Client: The target is a cupin type-1 domain-containing protein from Burkholderiaceae: MPRPFYLRRAPRGFGAEGDGHVRRGGATSARPPGVSYAPVPTPEAFMLPPKDWIPNNDRLPVLLYRAGLSPYEYDLAACFEATFARYGWPPRWRGCIYDFPHFHSTAHEALGIAQGVASVELGGPGARKVQLERGDVLVLPAGTGHRCLSASEDLVVVGAYPTGQQWGICREPLPEDAVQAMRSLAVPDSDPLGGAHGPLTRLWRAG

The starting minibinder is: MLKSLFPLSQNSQGDPIVNVPSGLSANGRKQLIRVLKTYNADITEADFRELEREGSITLEAKSGRKIQVRREDFERQ

Co-folded model of the target and the binder:
Amino acid sequence: MPRPFYLRRAPRGFGAEGDGHVRRGGATSARPPGVSYAPVPTPEAFMLPPKDWIPNNDRLPVLLYRAGLSPYEYDLAACFEATFARYGWPPRWRGCIYDFPHFHSTAHEALGIAQGVASVELGGPGARKVQLERGDVLVLPAGTGHRCLSASEDLVVVGAYPTGQQWGICREPLPEDAVQAMRSLAVPDSDPLGGAHGPLTRLWRAG
Amino acid sequence: MLKSLFPLSQNSQGDPIVNVPSGLSANGRKQLIRVLKTYNADITEADFRELEREGSITLEAKSGRKIQVRREDFERQ
């Protein structure tokens, strides 16, 4: 594997030139992980209708990328952070998924499973259940209800949101004006795993 | 069972800051330990006491990289 990419701001300067020494060998494989020449996997995509007090999203599908980054990556949390940041979804936290129903009305969300496994309910109580494992990425459009039903003891998730969007936690019905504001939320022109050419840009632009 | 997430920020040196709520439960502490392990950092009981007393601590990963753990700052909200 290439050198760690998450830490592109970390100290480096190993053998960095200071004396007019020999130019670097022509190694140009310093590209960020998850954006190598391997194609981004085609996600599973599905719509969630409104359920009870949870609006879900009536325009944009949930996207589930199985092994969105390789589950064998040594430092997968850092790989998710570097990849999400490169593609305009700055990572905001590491942790787990709350075990109560909630959604985000002011931001779309990308969740990278860096460690462990989880069972997550999407769309509201009784709606849809997905199993997530190391390497998977779940992309939730604004309004998508979710909660963790069960998880391994070692679960670690990286959460990220598009540049300029501020997440908040909604646990109650939205007033109508907030629903309209959510429908006006910007649709990113960049996939969190593949950038401008990744599957999200087609699946969310057409929707 | 209470789940936790820990917002990230950076100090002026570019070191990651793992932000934690005041008064972590036992389960919250376990989750923080797991998150810190993804930074290759360990946290001791003495470190938890210092975090509670001082509001922040600096841990050093095996690589020498520094990671700061900081309690939420109510004064800056």

Consultant: None of these binders has been made or tested, so structures and outcomes alike are predictions.

Client: Where does the binder's Tyr39Phe variant land relative to the starting design?

Consultant: Far above it in the predictions, so it becomes the running best. This first-helix residue loses its hydrogen bond to target Arg94 but keeps its ring against that side chain. The site probably suits a ring without a polar hydroxyl.

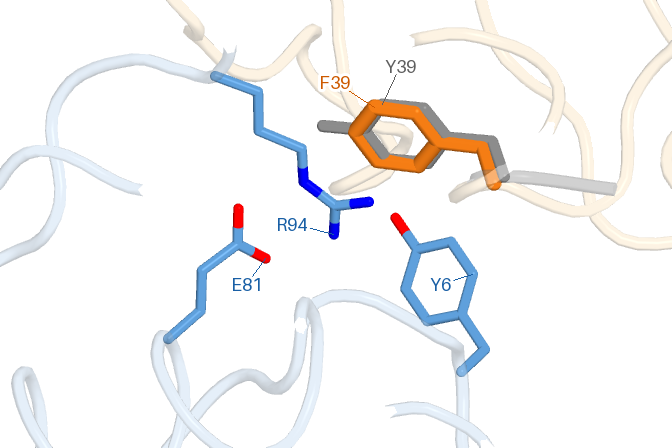
Tyr39Phe near target Tyr6, Glu81 and Arg94, with the old side chain gray, the new one orange and target residues blue. These views use one predicted model apiece and draw its polar contacts as dashes; the text goes by what most predictions agree on, which may be fewer bonds.

Client: Could Leu5Tyr, in the first strand, give the binder a tighter hold?

Consultant: No, a much looser predicted hold. Tyrosine keeps leucine's contacts with target Trp93 and Tyr98 and adds a hydrogen bond to Trp167, but binder Leu8 stops resting against target Arg92. The rigid ring may displace the strand.

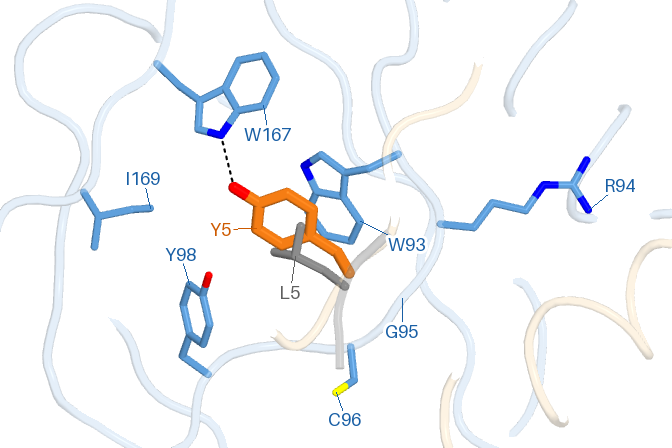
Leu5Tyr beside target Trp93, Tyr98 and Trp167.

Client: Does Arg65Phe, in the fourth strand, help or hurt?

Consultant: It hurts predicted binding badly. Neither side chain steadily touches the target, so the cause is unclear. The binder does shift, and its Leu8 loses packing against target Arg92 and Trp93.

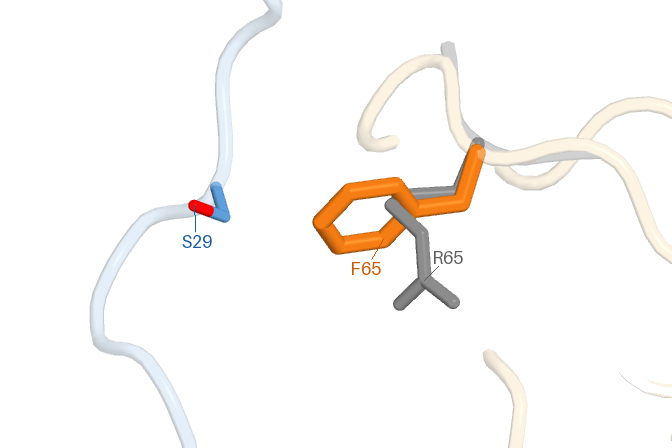
Arg65Phe near target Ser29, with the old binder laid onto the new pose.

Client: True or false: Leu5Arg weakens binding.

Consultant: False; predicted binding barely shifts, and leucine stays. Arginine still lies against target Trp93 and Tyr98 and adds a hydrogen bond to the Cys96 backbone. The cost of partly burying a charge may cancel that gain.

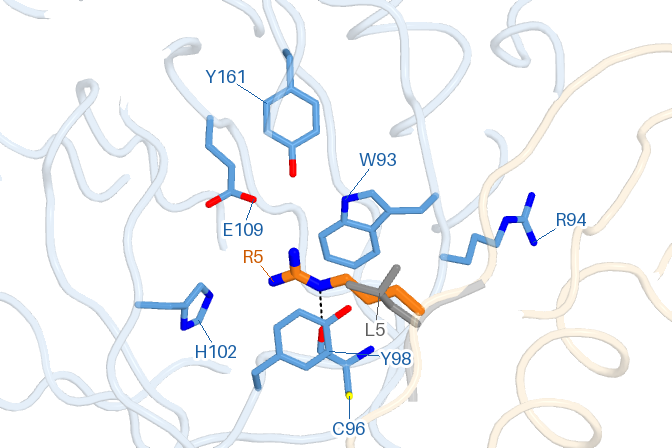
Leu5Arg among target Trp93, Cys96 and Tyr98.

Client: Where does a variant with Phe6Gln, Asp15Ser, Phe39Leu and Arg65Ile land relative to the running best?

Consultant: Far below it, with no reliable binding arrangement predicted. Binder Phe6 and Phe39 both meet target Arg94 in the running best, through backbone and ring respectively, while the other two positions lack steady contacts. Losing the rings may matter, but no change is isolated.

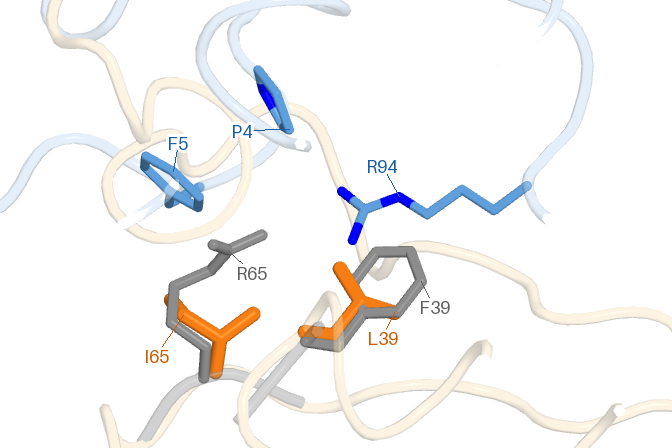
Arg65Ile and Phe39Leu laid onto the earlier pose, with target Pro4, Phe5 and Arg94.

Client: Could Phe6Lys, Ser25Phe, Asn27Lys and Thr38Ser tighten the hold?

Consultant: No, the expected hold is far looser, and the binder cannot be placed with confidence. Of the original residues, only Phe6 and Thr38 make steady contact, both hydrogen-bonding to target Arg94. Their replacements are plausible suspects.

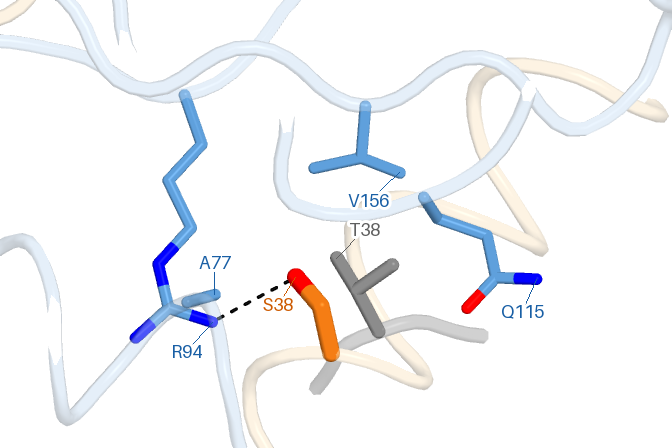
Thr38Ser near target Ala77, Arg94, Gln115 and Val156.

Client: Do Pro7Ile, Gln10Met, Thr38Asn and Phe39Val help or hurt?

Consultant: They hurt greatly in the prediction, leaving no trustworthy pose. Binder Thr38 and Phe39 both hold target Arg94 in the running best, so replacing them together may undermine the helix's footing.

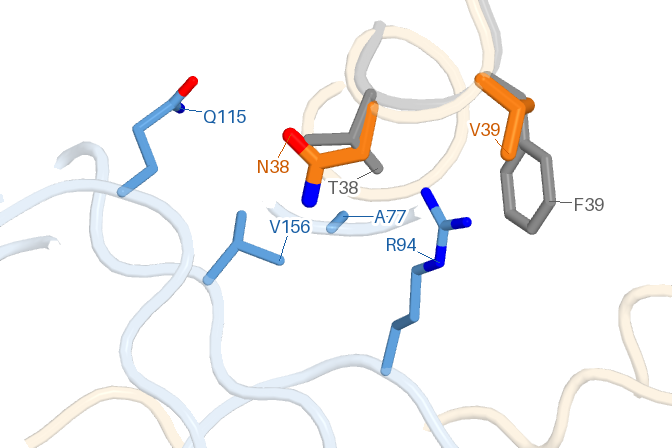
Thr38Asn and Phe39Val laid onto the earlier pose, near target Arg94 and Val156.

Client: True or false: Leu5Ala makes this a weaker binder.

Consultant: True, it is predicted to be weaker. Alanine still touches target Trp93 but no longer reaches Tyr98, suggesting that this position needs enough length to span both rings.

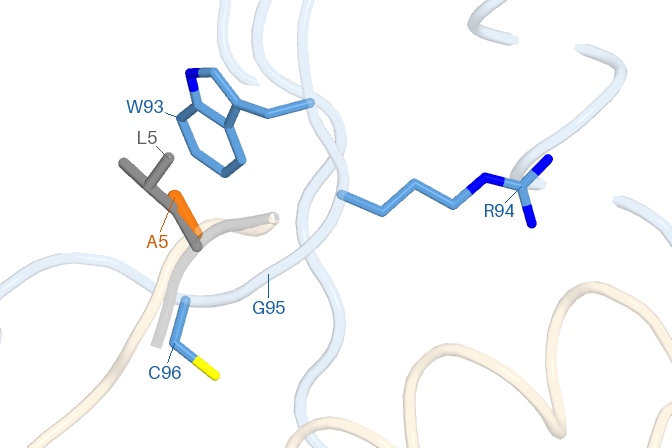
Leu5Ala near target Trp93 and Cys96, with the old binder laid onto the new pose.

Client: Where does Leu5Phe land against the running best?

Consultant: Far below it, as modelled. Like tyrosine, it adds target Trp167 to the Trp93 and Tyr98 contacts, while binder Leu8 loses its packing against target Arg92. That points to the ring, more than tyrosine's hydroxyl, as the trouble.

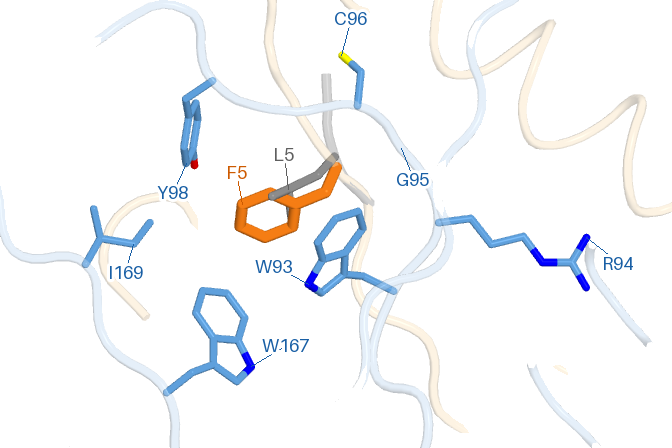
Leu5Phe beside target Trp93, Tyr98 and Trp167.

Client: Could Leu5Pro give a tighter hold?

Consultant: No, the computed hold is much looser. Contact with target Trp93 and Tyr98 survives, but the backbone hydrogen bond between binder Ser4 and target Cys96 disappears. Proline's constrained backbone probably disturbs the pairing of the chains.

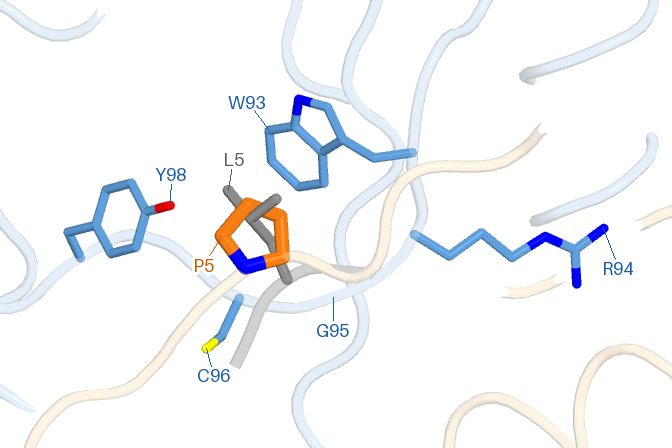
Leu5Pro near target Trp93, Cys96 and Tyr98, with the old binder laid onto the new pose.

Client: Do Ser4Leu, Pro7Leu, Gln31Asp and Arg65Val help or hurt?

Consultant: They are predicted to hurt severely, and no dependable complex emerges. Binder Ser4 and Gln31 both meet target Cys96 in the running best. A charged aspartate might fit poorly there, but the changes cannot be separated.

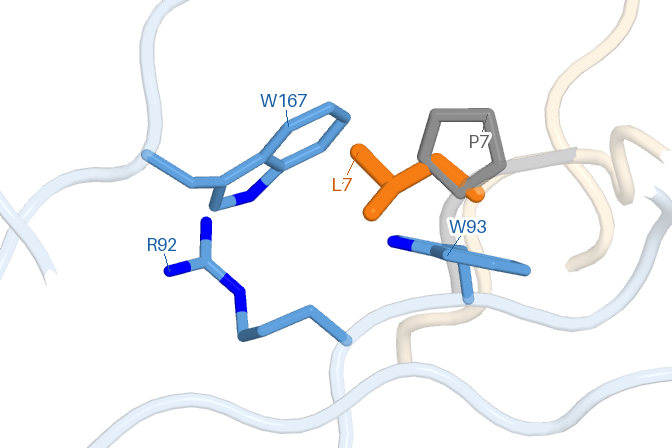
Pro7Leu laid onto the earlier pose, beside target Arg92, Trp93 and Trp167.

Client: True or false: Met1Leu, Leu5Pro, Thr38Ser and Phe39Tyr together weaken binding.

Consultant: True, predicted binding is far weaker. Binder Ser38 keeps threonine's contacts with target Arg94 and Val156, but binder Ser4 again loses its bond to target Cys96. Both the proline and the restored tyrosine fare poorly in single comparisons, so both probably contribute.

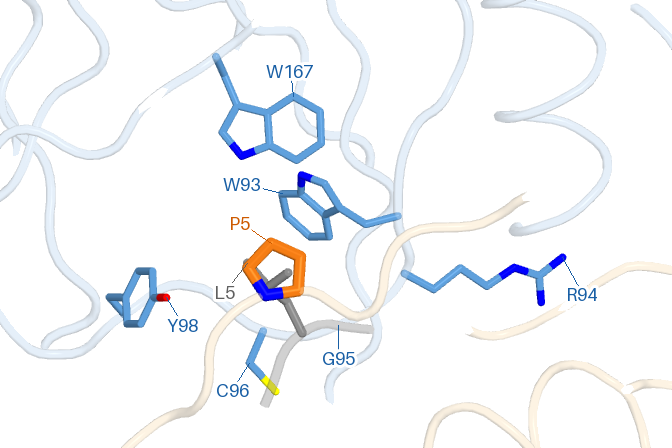
Leu5Pro among target Trp93, Cys96, Tyr98 and Trp167.

Client: Where does the combination of Leu5Met, Pro7Leu, Arg34Lys and Arg65Glu land?

Consultant: Far below the running best, by prediction. Binder Leu7 reaches target Trp167, and binder Glu65 forms a salt bridge with target Arg12. However, binder positions 5, 8 and 34 lose packing against target Tyr98, Arg92 and Asp154, respectively, which may outweigh those gains.

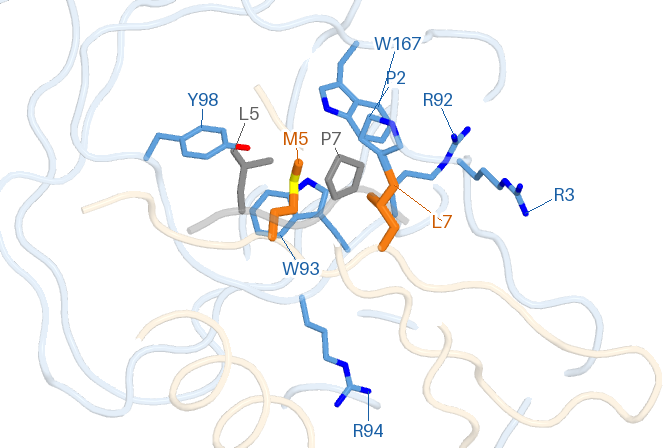
Leu5Met and Pro7Leu near target Arg92, Trp93, Tyr98 and Trp167.

Client: Could Lys3Phe, Leu5Gln, Gln10Glu and Arg76Leu tighten the hold?

Consultant: Yes, the predicted hold is tighter, and all four join Phe39 in the running best. Binder Lys3 has no steady contact beforehand, whereas phenylalanine in that loop settles against target Cys96, Asp99 and Cys148. Binder Gln5 still spans target Trp93 and Tyr98, and its neutral amide adds hydrogen bonds to Tyr98 and the Cys96 backbone. These two changes seem the likeliest contributors, since the others make little or no contact.

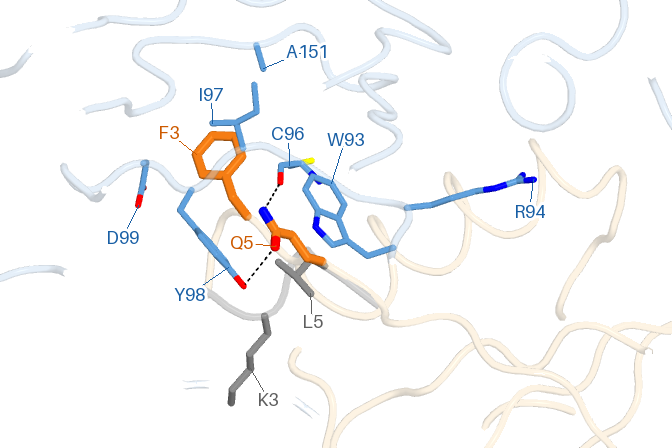
Leu5Gln and Lys3Phe near target Trp93, Cys96, Tyr98 and Asp99, with the old binder laid onto the new pose.

Client: Do Gln5Glu, Ser63Glu, Phe74Leu and Leu76Lys help or hurt?

Consultant: They hurt modelled binding badly, despite a new salt bridge from binder Glu63 to target Arg12. Binder Glu5 loses glutamine's hydrogen bonds and brings a negative charge close to target Glu109. Repulsion is a plausible cause, though the other changes may share the blame.

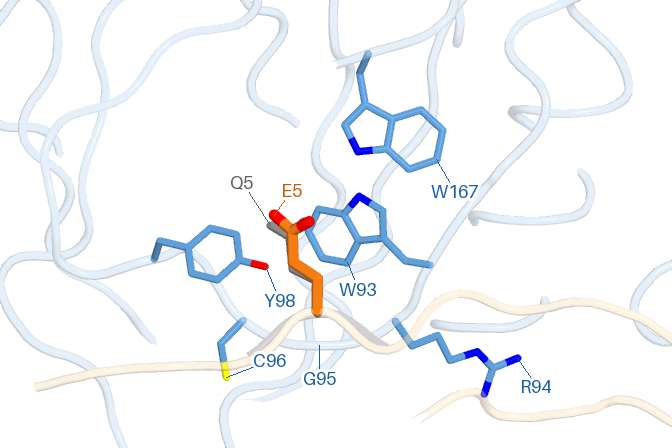
Gln5Glu near target Trp93, Cys96 and Tyr98, with the old binder laid onto the new pose.

Client: True or false: Arg34Asn, in the first helix, weakens binding.

Consultant: False, predicted binding strengthens, and the change is kept. Asparagine preserves the hydrogen bond to target Glu153's backbone and the contact with Asp154, while giving up packing against Glu153. Binder Val35 now meets target Val156, so the shorter side chain may let the helix sit more snugly.

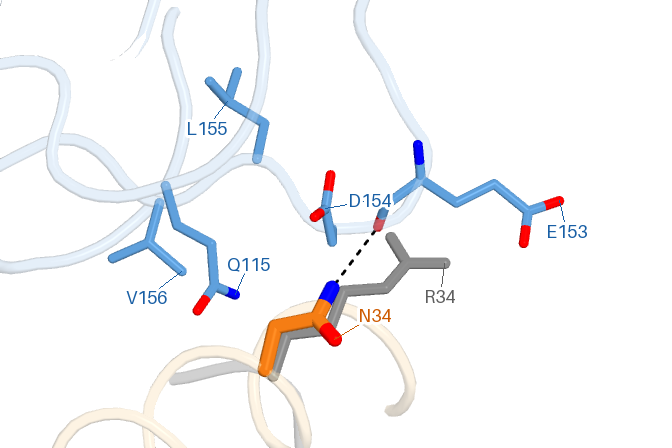
Arg34Asn beside target Glu153, Asp154 and Val156.

Client: Where does a variant with Leu2Thr, Ser4Phe, Pro7Leu and Ile67Val land?

Consultant: Above the running best in the predictions, so all four are kept. Binder Thr2 hydrogen-bonds to target Asp99, which leucine only grazes. Binder Leu7 nestles against target Trp93 and Trp167, where proline makes scant contact, and binder Met1 gains target Tyr98 and Phe100. Binder Phe4 keeps the backbone bond to target Cys96, while position 67 has no steady contact. Pro7Leu also appears in two losing combinations, so it cannot take the credit alone.

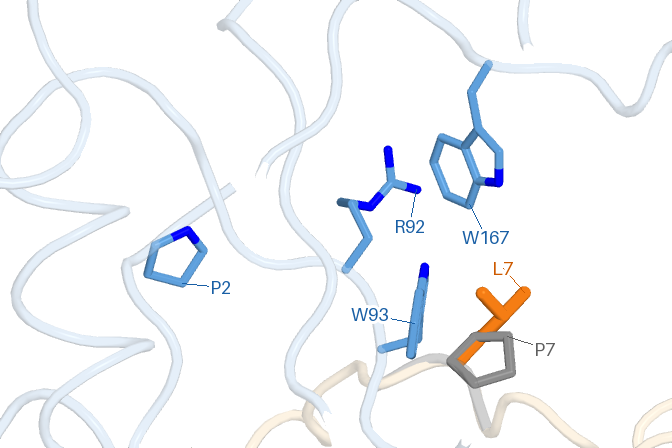
Pro7Leu near target Pro2, Arg92, Trp93 and Trp167.

Client: Which design is best overall?

Consultant: That last one, predicted to be far better than the start. It carries Leu2Thr, Lys3Phe, Ser4Phe, Leu5Gln, Pro7Leu, Gln10Glu, Arg34Asn, Tyr39Phe, Ile67Val and Arg76Leu.

Its sequence is: MTFFQFLLSENSQGDPIVNVPSGLSANGRKQLINVLKTFNADITEADFRELEREGSITLEAKSGRKVQVRREDFELQ

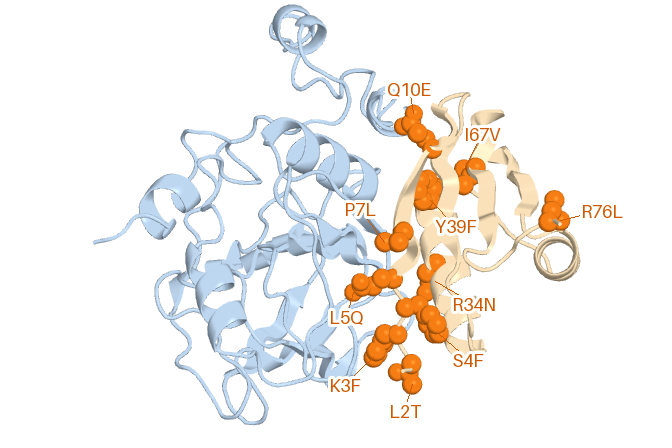
The final complex, with the target pale blue, the binder pale orange and side chains that differ from the start as orange spheres.

Client: What does this target want from a binder?

Consultant: The predictions favor a backbone that pairs binder positions 4, 6 and 8 with target Cys96, Arg94 and Arg92. At binder position 5, they favor a flexible side chain spanning target Trp93 and Tyr98, such as leucine or glutamine. Nearby, the binder's hydrogen-bonding Thr2, aromatic Phe3 and hydrophobic Leu7 look useful, though, like Gln5, they are supported only in combination.

On the helix, they favor phenylalanine over tyrosine at binder position 39, against target Arg94, and a short polar asparagine at 34, bonded to target Glu153's backbone. Binder Thr38 stays in every improved design, touching target Arg94 and Val156.

They disfavor aromatic rings, proline, alanine and probably a negative charge at binder position 5, and every combination replacing Phe6, Thr38 or Phe39 fares poorly. So does every variant replacing binder Arg65, so a residue without steady target contact is not necessarily free to change.